User: What surface does this antibody Fv cover on its target, a cupin type-2 domain-containing protein?

Target: MSYEEVAPETQGVTVQLLTTVDLGPEIEGMAGRQLRMRLVTIEPGGVFGPVHNHVDRPGTVYILQGTITDHRNGIATDYGPGVGWPEDHNTTHWLENRGTVPAVEISVDIVRHS

Starting binder: VH: QVQLVQSGAEVKKPGSSVKVSCKASGGTYNNLDISWVRQAPGQGLEWMGWIDDLMDMTNYAQKFQGRVIITADESSNTAYMELNSLKSEDTAVYYCAKKPFYILSAILSGKYIPLQIWGQGTMVTVSS VL: DIVLTQTPLSLPVSLGDQASISCRSSQSLLSRNGNNYLHWYLQKPGQSPKLLIYKASNRLSGVPDRFSGSGSGTDFTLKISRVEAEDLGVYFCSQNRSNQRTTFGAGTKLELK

The two are predicted to dock like this:
């Protein structure tokens, strides 16, 4: 079974940049990389798709409100408020909000900054 | 508060291309989630497409698919809209617009404001 | 492909009149969260559009309380209880149900008789 083939396109998602740190001046060997903090909101019934991975952009996520359902390899896991989890090169997933309130997370990751 | 400033008016011949810039400045931060909307003289508003640099996504209205290219340059906080194979019907004012920054209380209460911040518009005239 | 149909296209008024503008959507704009993703803009001559009401009924800060929005699903109305000179211009409804695509109605010109 392949959920990637049936995952809906993104809807009901808002992403905001909260702050960044350019890592080149801070850590030798990190030129062109940025530490990035984002606020991600998924409305009730919303989907953050299509399936995506975190190769070359490791990060951590913290849930402020609501429940995010994380879909990986046909397995759904719910994360609620106060929960943190990592995302790394082994993470390939899509997300949805099955609840009735906005699902809100803080995401901190390292990305290539052009 | 964030401001959007667009490049100046252009006069183009049919068959050519135009590239309009939209620079974001003056806010708490300038993420580039920019929509492009045009308005032909005496006509209504027509959404052309959108880019969100944080989501690494673009979407184009079907009417413009294949003719429009929307890009962003984060280092200069500037979005661009390029329209190719221009026709006289493409004579219009081209606007860029974006959603405001949402404070947490607005997010938690569901008060998401749509396109609120608009550029001044760029007149593109296509004539032979 | 959500189409918004505004009526009337032209609305002549006298100052002090009540005005009512309709917007009908080809698909429901009501989402699971109870929100209607229908918005109202005013554009005055030579200016960019200005947002007045978002999510059917929420007035933006600074918009006078003579403006009110109502409706749900496919049928929406913008009302102005007492038209003032500063209210003249073209009103557009707009939808962004997916948050990644937007469409506009054709516009309603509010003008003096």
């Amino acid at each position: 079974m392949s959920y990637e083939e049936v995952a809906p396109e993104t809807q009901g998602v808002t992403v905001q940049l909260l702050t960044t740190v350019d890592l080149g001046p801070e850590i030798e060997g990190m030129a062109g990389r940025q530490l990035r903090m984002r606020l991600v909101t998924i409305e009730p019934g919303g989907v953050f798709g299509p399936v995506h991975n975190h190769v070359d952009r490791p990060g951590t996520v913290y849930i402020l409100q609501g429940t995010i359902t994380d879909h990986r390899n046909g397995i759904a896991t719910d994360y609620g408020p106060g929960v943190g989890w990592p995302e790394d090169h082994n993470t390939t997933h899509w997300l949805e909000n099955r609840g009735t309130v906005p699902a809100v997370e803080i995401s901190v990751d390292i990305v290539r900054h052009s | 508060q964030v401001q959007l400033v667009q490049s100046g008016a252009e006069v183009k011949k049919p068959g050519s291309s135009v590239k309009v810039s939209c620079k974001a400045s003056g806010g708490t931060y300038n993420n580039l989630d920019i929509s492009w909307v045009r308005q032909a003289p005496g006509q209504g508003l027509e959404w052309m497409g959108w880019i969100d640099d944080l989501m690494d996504m673009t979407n184009y209205a079907q009417k413009f698919q294949g003719r429009v290219i929307i890009t962003a340059d984060e280092s200069s906080n500037t979005a661009y809209m390029e329209l190719n194979s221009l026709k006289s019907e493409d004579t219009a004012v081209y606007y860029c617009a974006k959603k405001p920054f949402y404070i947490l209380s607005a997010i938690l209460s569901g008060k998401y404001i749509p396109l609120q911040i608009w550029g001044q518009g760029t007149m593109v005239t296509v004539s032979s | 492909d959500i189409v918004l149909t505004q009526t009337p296209l032209s609305l002549p008024v006298s100052l002090g009149d009540q005005a009512s503008i309709s917007c009908r959507s080809s698909q429901s704009l009501l989402s699971r969260n109870g929100n209607n993703y229908l918005h109202w803009y005013l554009q005055k001559p030579g200016q960019s559009p200005k947002l007045l009401i978002y999510k059917a009924s929420n007035r933006l800060s600074g918009v006078p309380d003579r403006f009110s929005g109502s409706g749900s699903g496919t049928d929406f109305t913008l009302k102005i209880s007492r038209v003032e000179a500063e209210d003249l211009g073209v009103y557009f409804c707009s939808q962004n149900r997916s948050n990644q695509r937007t469409t506009f109605g054709a516009g309603t010109k509010l003008e003096l008789k």

Model: It covers the target strands around Val15 and Thr41 and the loops around Thr10 and Glu43, numbering each chain sequentially. All structures and binding outcomes here are computed, not measured.

User: Light Arg32 touches target Pro44 and Gly45, and light Gln100 contacts target Thr10 and Val13. What happens to affinity with light R32Y + Q100R?

Model: Predicted affinity falls. The tyrosine meets target Glu43 and Pro44, and the new arginine pairs with target Glu9. However, light Ser98 and Asn99 lose hydrogen bonds, which may outweigh that.

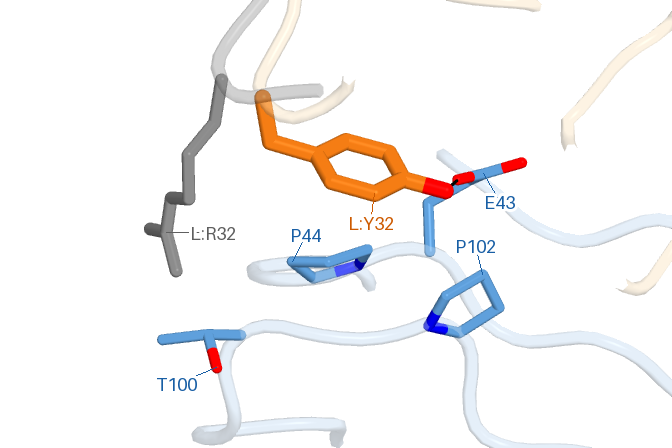
Light R32Y near target Glu43 and Pro44, with the old binder overlaid on the new pose (old side chain gray, new orange, target blue). Here and below, any dashes link polar atoms that lie close in one sampled model; the discussion ignores those that don't recur across predictions.

User: Heavy Met55 rests on target Val13 and Val15, and heavy Phe101 on target Gln16. Is binding lost with heavy M55Y + heavy F101H + light Q100L?

Model: Predicted binding declines sharply, and no reliable pose emerges. Tyrosine may fit the valines less well than flexible methionine, but no edit is isolated.

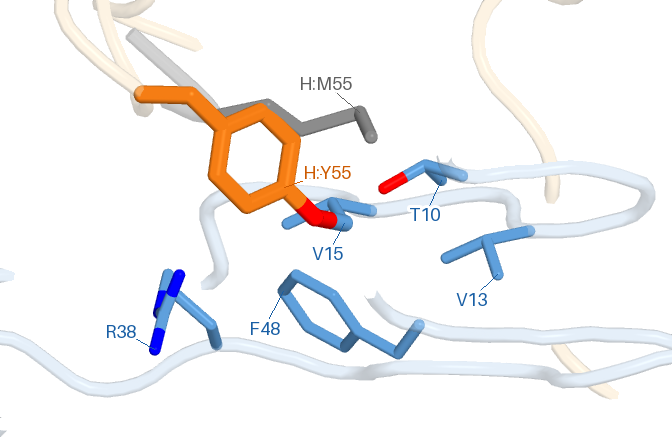
Heavy M55Y near target Val13, Val15 and Phe48.

User: Light Tyr37 grazes target Glu43, and light Asn99 hydrogen-bonds to target Val13 and Thr14. Does heavy M55I + light Y37A + light N99T weaken the interaction?

Model: Yes, it is predicted to weaken greatly. The binder's placement is too uncertain for contacts to explain why.

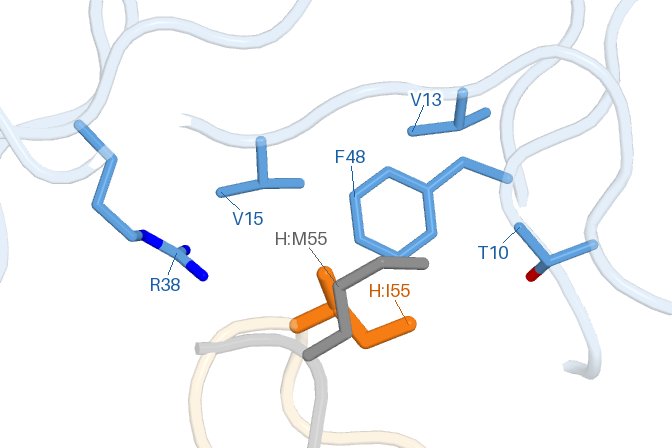
Heavy M55I near target Val13 and Val15.

User: Heavy Leu54 nestles against target Val15, Gln16, Leu17 and Arg38. Is the heavy L54K + light R32G mutant better than the current lead?

Model: No, it is modelled as far poorer, without a dependable pose. Lysine may be repelled by target Arg38, while glycine gives up side-chain packing.

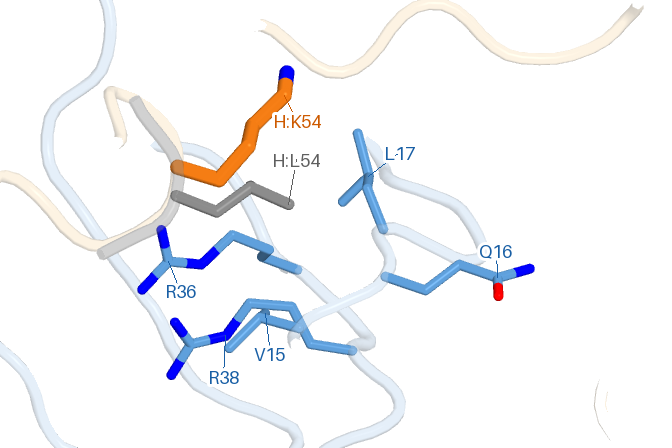
Heavy L54K near target Val15, Leu17 and Arg38.

User: Heavy Tyr102 lies against target Thr14 and Gln16, and heavy Leu108 against target Gln65 and Val104. How does affinity respond to heavy Y102E + heavy L108F + light Q100R?

Model: Computed affinity falls. Losing the tyrosine's packing may contribute, though the pose is unresolved.

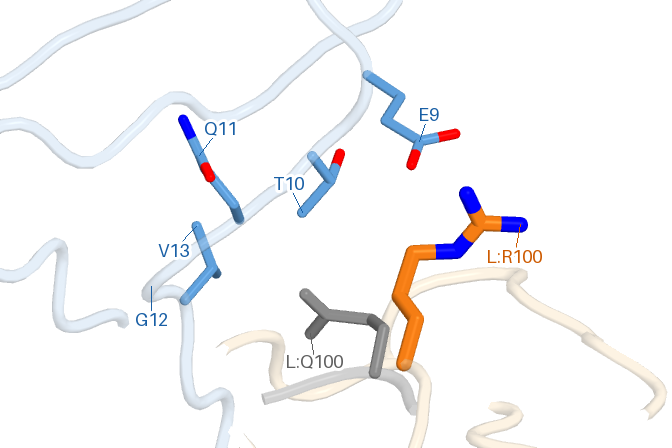
Light Q100R near target Glu9 and Thr10, with the mutant overlaid on the earlier pose.

User: Heavy Tyr29 touches target Leu18, and light Asn33 hydrogen-bonds to target Glu43. Is binding lost with heavy Y29Q + heavy Y102P + light N33R?

Model: No, predicted binding is preserved. The glutamine only brushes target Leu17, the proline keeps a backbone hydrogen bond to target Gln16, and the arginine forms a salt bridge with target Glu43. That charge pair may offset the lost packing.

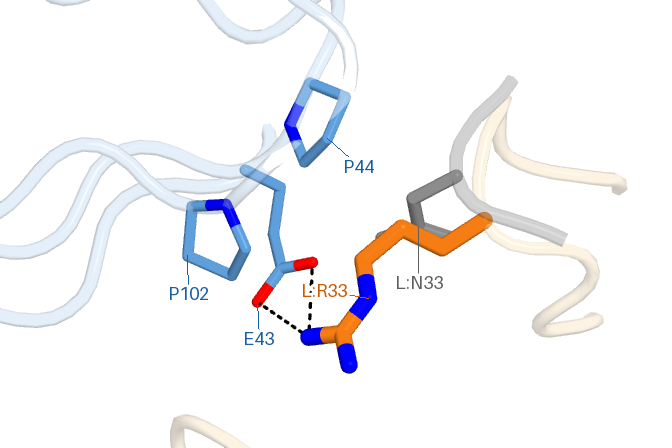
Light N33R near target Glu43 and Pro44.

User: Does heavy F101Y + light N33D, at the contacts with target Gln16 and Glu43, weaken the interaction?

Model: No, the modelled interaction is essentially unaffected, and the starting design remains the current lead. The tyrosine keeps a ring against target Gln16. The aspartate drops the hydrogen bond to target Glu43, suggesting that bond is dispensable.

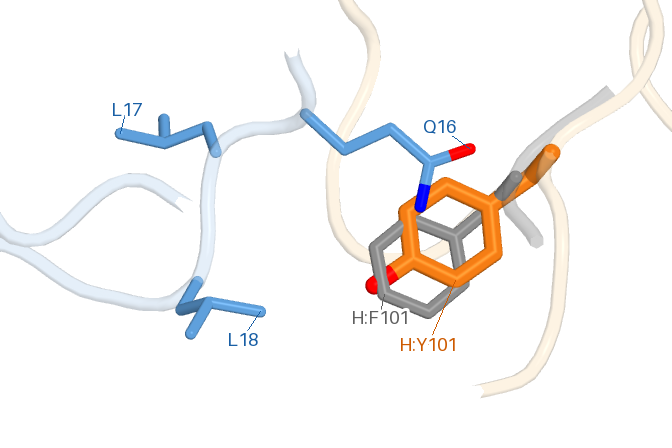
Heavy F101Y near target Gln16.

User: Heavy Asp53 and light Arg97 make no lasting contact, while light Ser98 bonds backbone to backbone with target Gly12. Is heavy D53P + light R97F + light S98Y a better binder?

Model: Yes, it is predicted to be better and becomes the current lead. Both rings rest on target Gln11, the tyrosine also reaches target Glu9, and the proline grazes target Arg36. Light Lys55 gains a salt bridge with target Glu43, and light Asn99 trades its bond to target Thr14 for a backbone bond to Thr10. Broader coverage of the target loop plausibly helps, though no single edit can be credited.

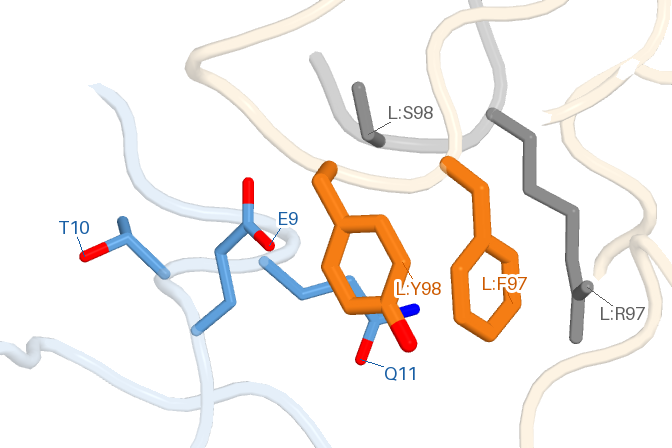
Light R97F + S98Y near target Glu9, Thr10 and Gln11.

User: Heavy Leu104 skims target Leu64, and heavy Tyr112 covers target Thr41 and Glu43. What happens to affinity with heavy F101I + L104F + Y112K?

Model: Predicted affinity falls. The new phenylalanine meets target Leu39 and Leu64, but the isoleucine hardly reaches target Gln16, and the lysine lies on target Thr14 and Thr41 without pairing with Glu43. The rings removed may matter more than the one added.

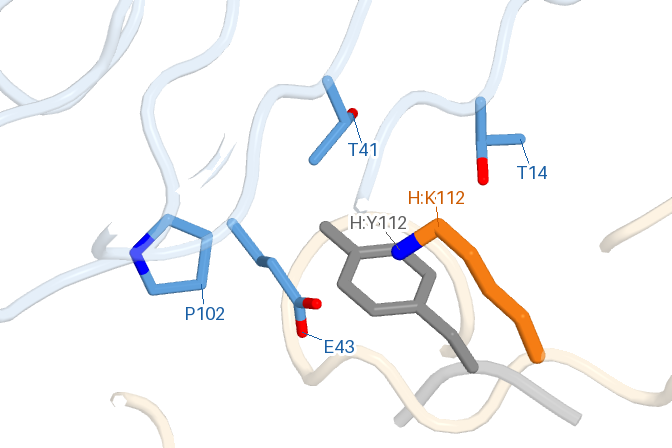
Heavy Y112K near target Thr14, Thr41 and Glu43.

User: Heavy Ser105 has no stable target contact. Is binding lost with heavy S105A + Y112L?

Model: No, predicted binding improves, making this mutant the current lead. The leucine touches target Glu43 but not Thr41, and the alanine finds no steady partner. These contacts do not explain the gain.

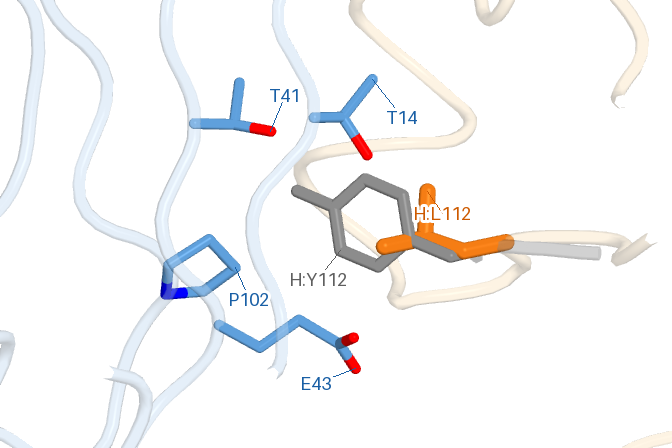
Heavy Y112L near target Thr41 and Glu43.

User: Heavy Ala106 makes no lasting contact, and light Asn99 now bonds to the target backbone at Thr10, Gly12 and Val13. Does heavy Y102L + heavy A106D + light N99T weaken the interaction?

Model: Yes, the computed interaction weakens. The leucine and threonine keep the hydrogen bonds but lose packing against target Thr14, Gln16 and Val13. That loss, or the aspartate's charge with no target partner, may be responsible.

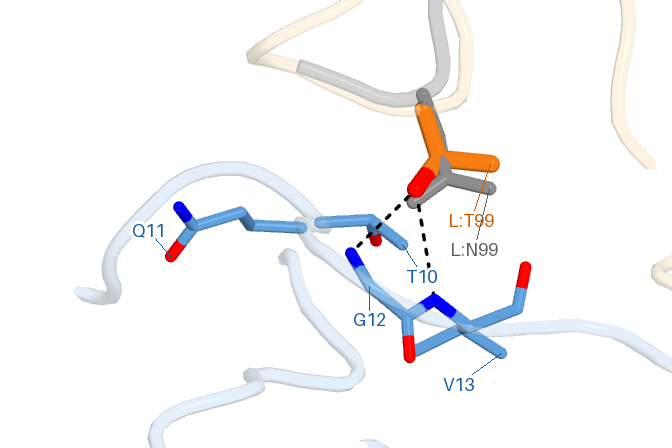
Light N99T near target Thr10, Gly12 and Val13.

User: Heavy Pro100 just brushes target Gln16. Does heavy P100Y + heavy Y102S + light N99F bind better than the current lead?

Model: No, it is predicted to be far poorer, and the pose shifts. Neither new heavy residue holds the target, and the phenylalanine lacks the bonds to target Gly12 and Val13. Loosening both regions together may explain the drop.

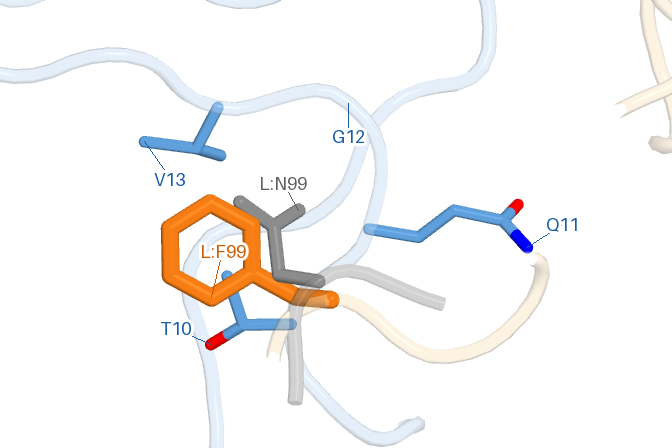
Light N99F near target Thr10, Gly12 and Val13.

User: Heavy Tyr29 still touches target Leu18, and light Arg32 target Gly45. What does heavy Y29D + light R32Y do to affinity?

Model: Modelled affinity falls. The new tyrosine covers target Pro44 and Gly45, but the aspartate lets go of target Leu18, probably because a short, charged side chain suits leucine poorly.

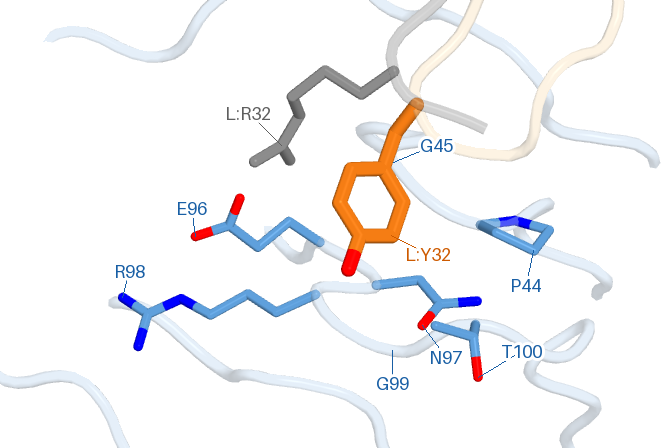
Light R32Y near target Pro44 and Gly45.

User: Light Tyr98 rests on target Glu9 and Gln11, next to light Asn99's hydrogen bonds. Is binding lost with light Y98S + N99D?

Model: Yes, predicted binding declines. The serine only skims the loop, the aspartate keeps just the bond to target Val13, and light Lys55 loses its salt bridge. The missing ring and amide hydrogen-bond donor could both contribute.

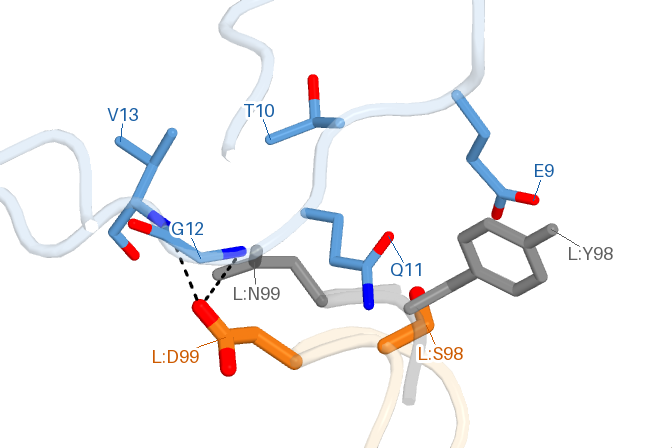
Light Y98S + N99D near target Glu9, Gln11 and Val13.

User: Which design is best overall?

Model: The one carrying heavy D53P + S105A + Y112L and light R97F + S98Y. It is predicted to bind far better than the start, with moderate confidence in its interface.

Final binder: VH: QVQLVQSGAEVKKPGSSVKVSCKASGGTYNNLDISWVRQAPGQGLEWMGWIDPLMDMTNYAQKFQGRVIITADESSNTAYMELNSLKSEDTAVYYCAKKPFYILAAILSGKLIPLQIWGQGTMVTVSS VL: DIVLTQTPLSLPVSLGDQASISCRSSQSLLSRNGNNYLHWYLQKPGQSPKLLIYKASNRLSGVPDRFSGSGSGTDFTLKISRVEAEDLGVYFCSQNFYNQRTTFGAGTKLELK

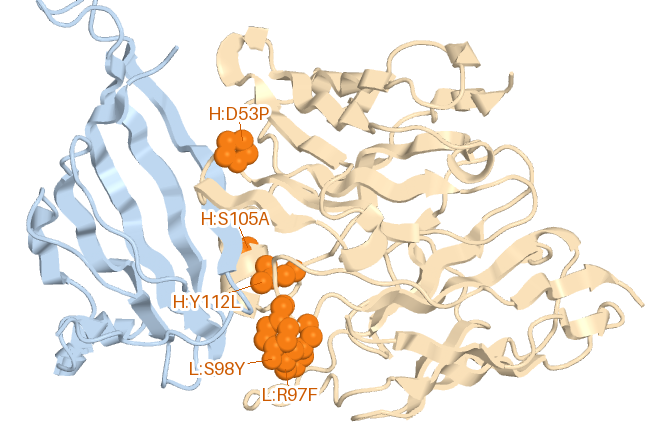
The final complex, with the target pale blue, the binder pale orange and the changed side chains as orange spheres.

User: What does this target want from a binder?

Model: The predictions favor hydrophobic heavy Leu54 and Met55 around target Val15, with aromatic heavy Tyr29 on target Leu18 and heavy Phe101 and Tyr102 along target Gln16. From target Glu9 to Val13, they favor rings at light 97 and 98 and the small amide of light Asn99. Positive light Lys55 and Arg101 pair with target Glu43 and Glu9, respectively, and leucine suffices at heavy 112.

Every mutant combines edits, so these preferences are inferred, and some are loose: one mutant replaces both heavy Tyr29 and Tyr102 with little predicted change. The predictions disfavor combinations that put charge at heavy 29 or 54, replace heavy Met55 or light Asn99, or put tyrosine at light 32.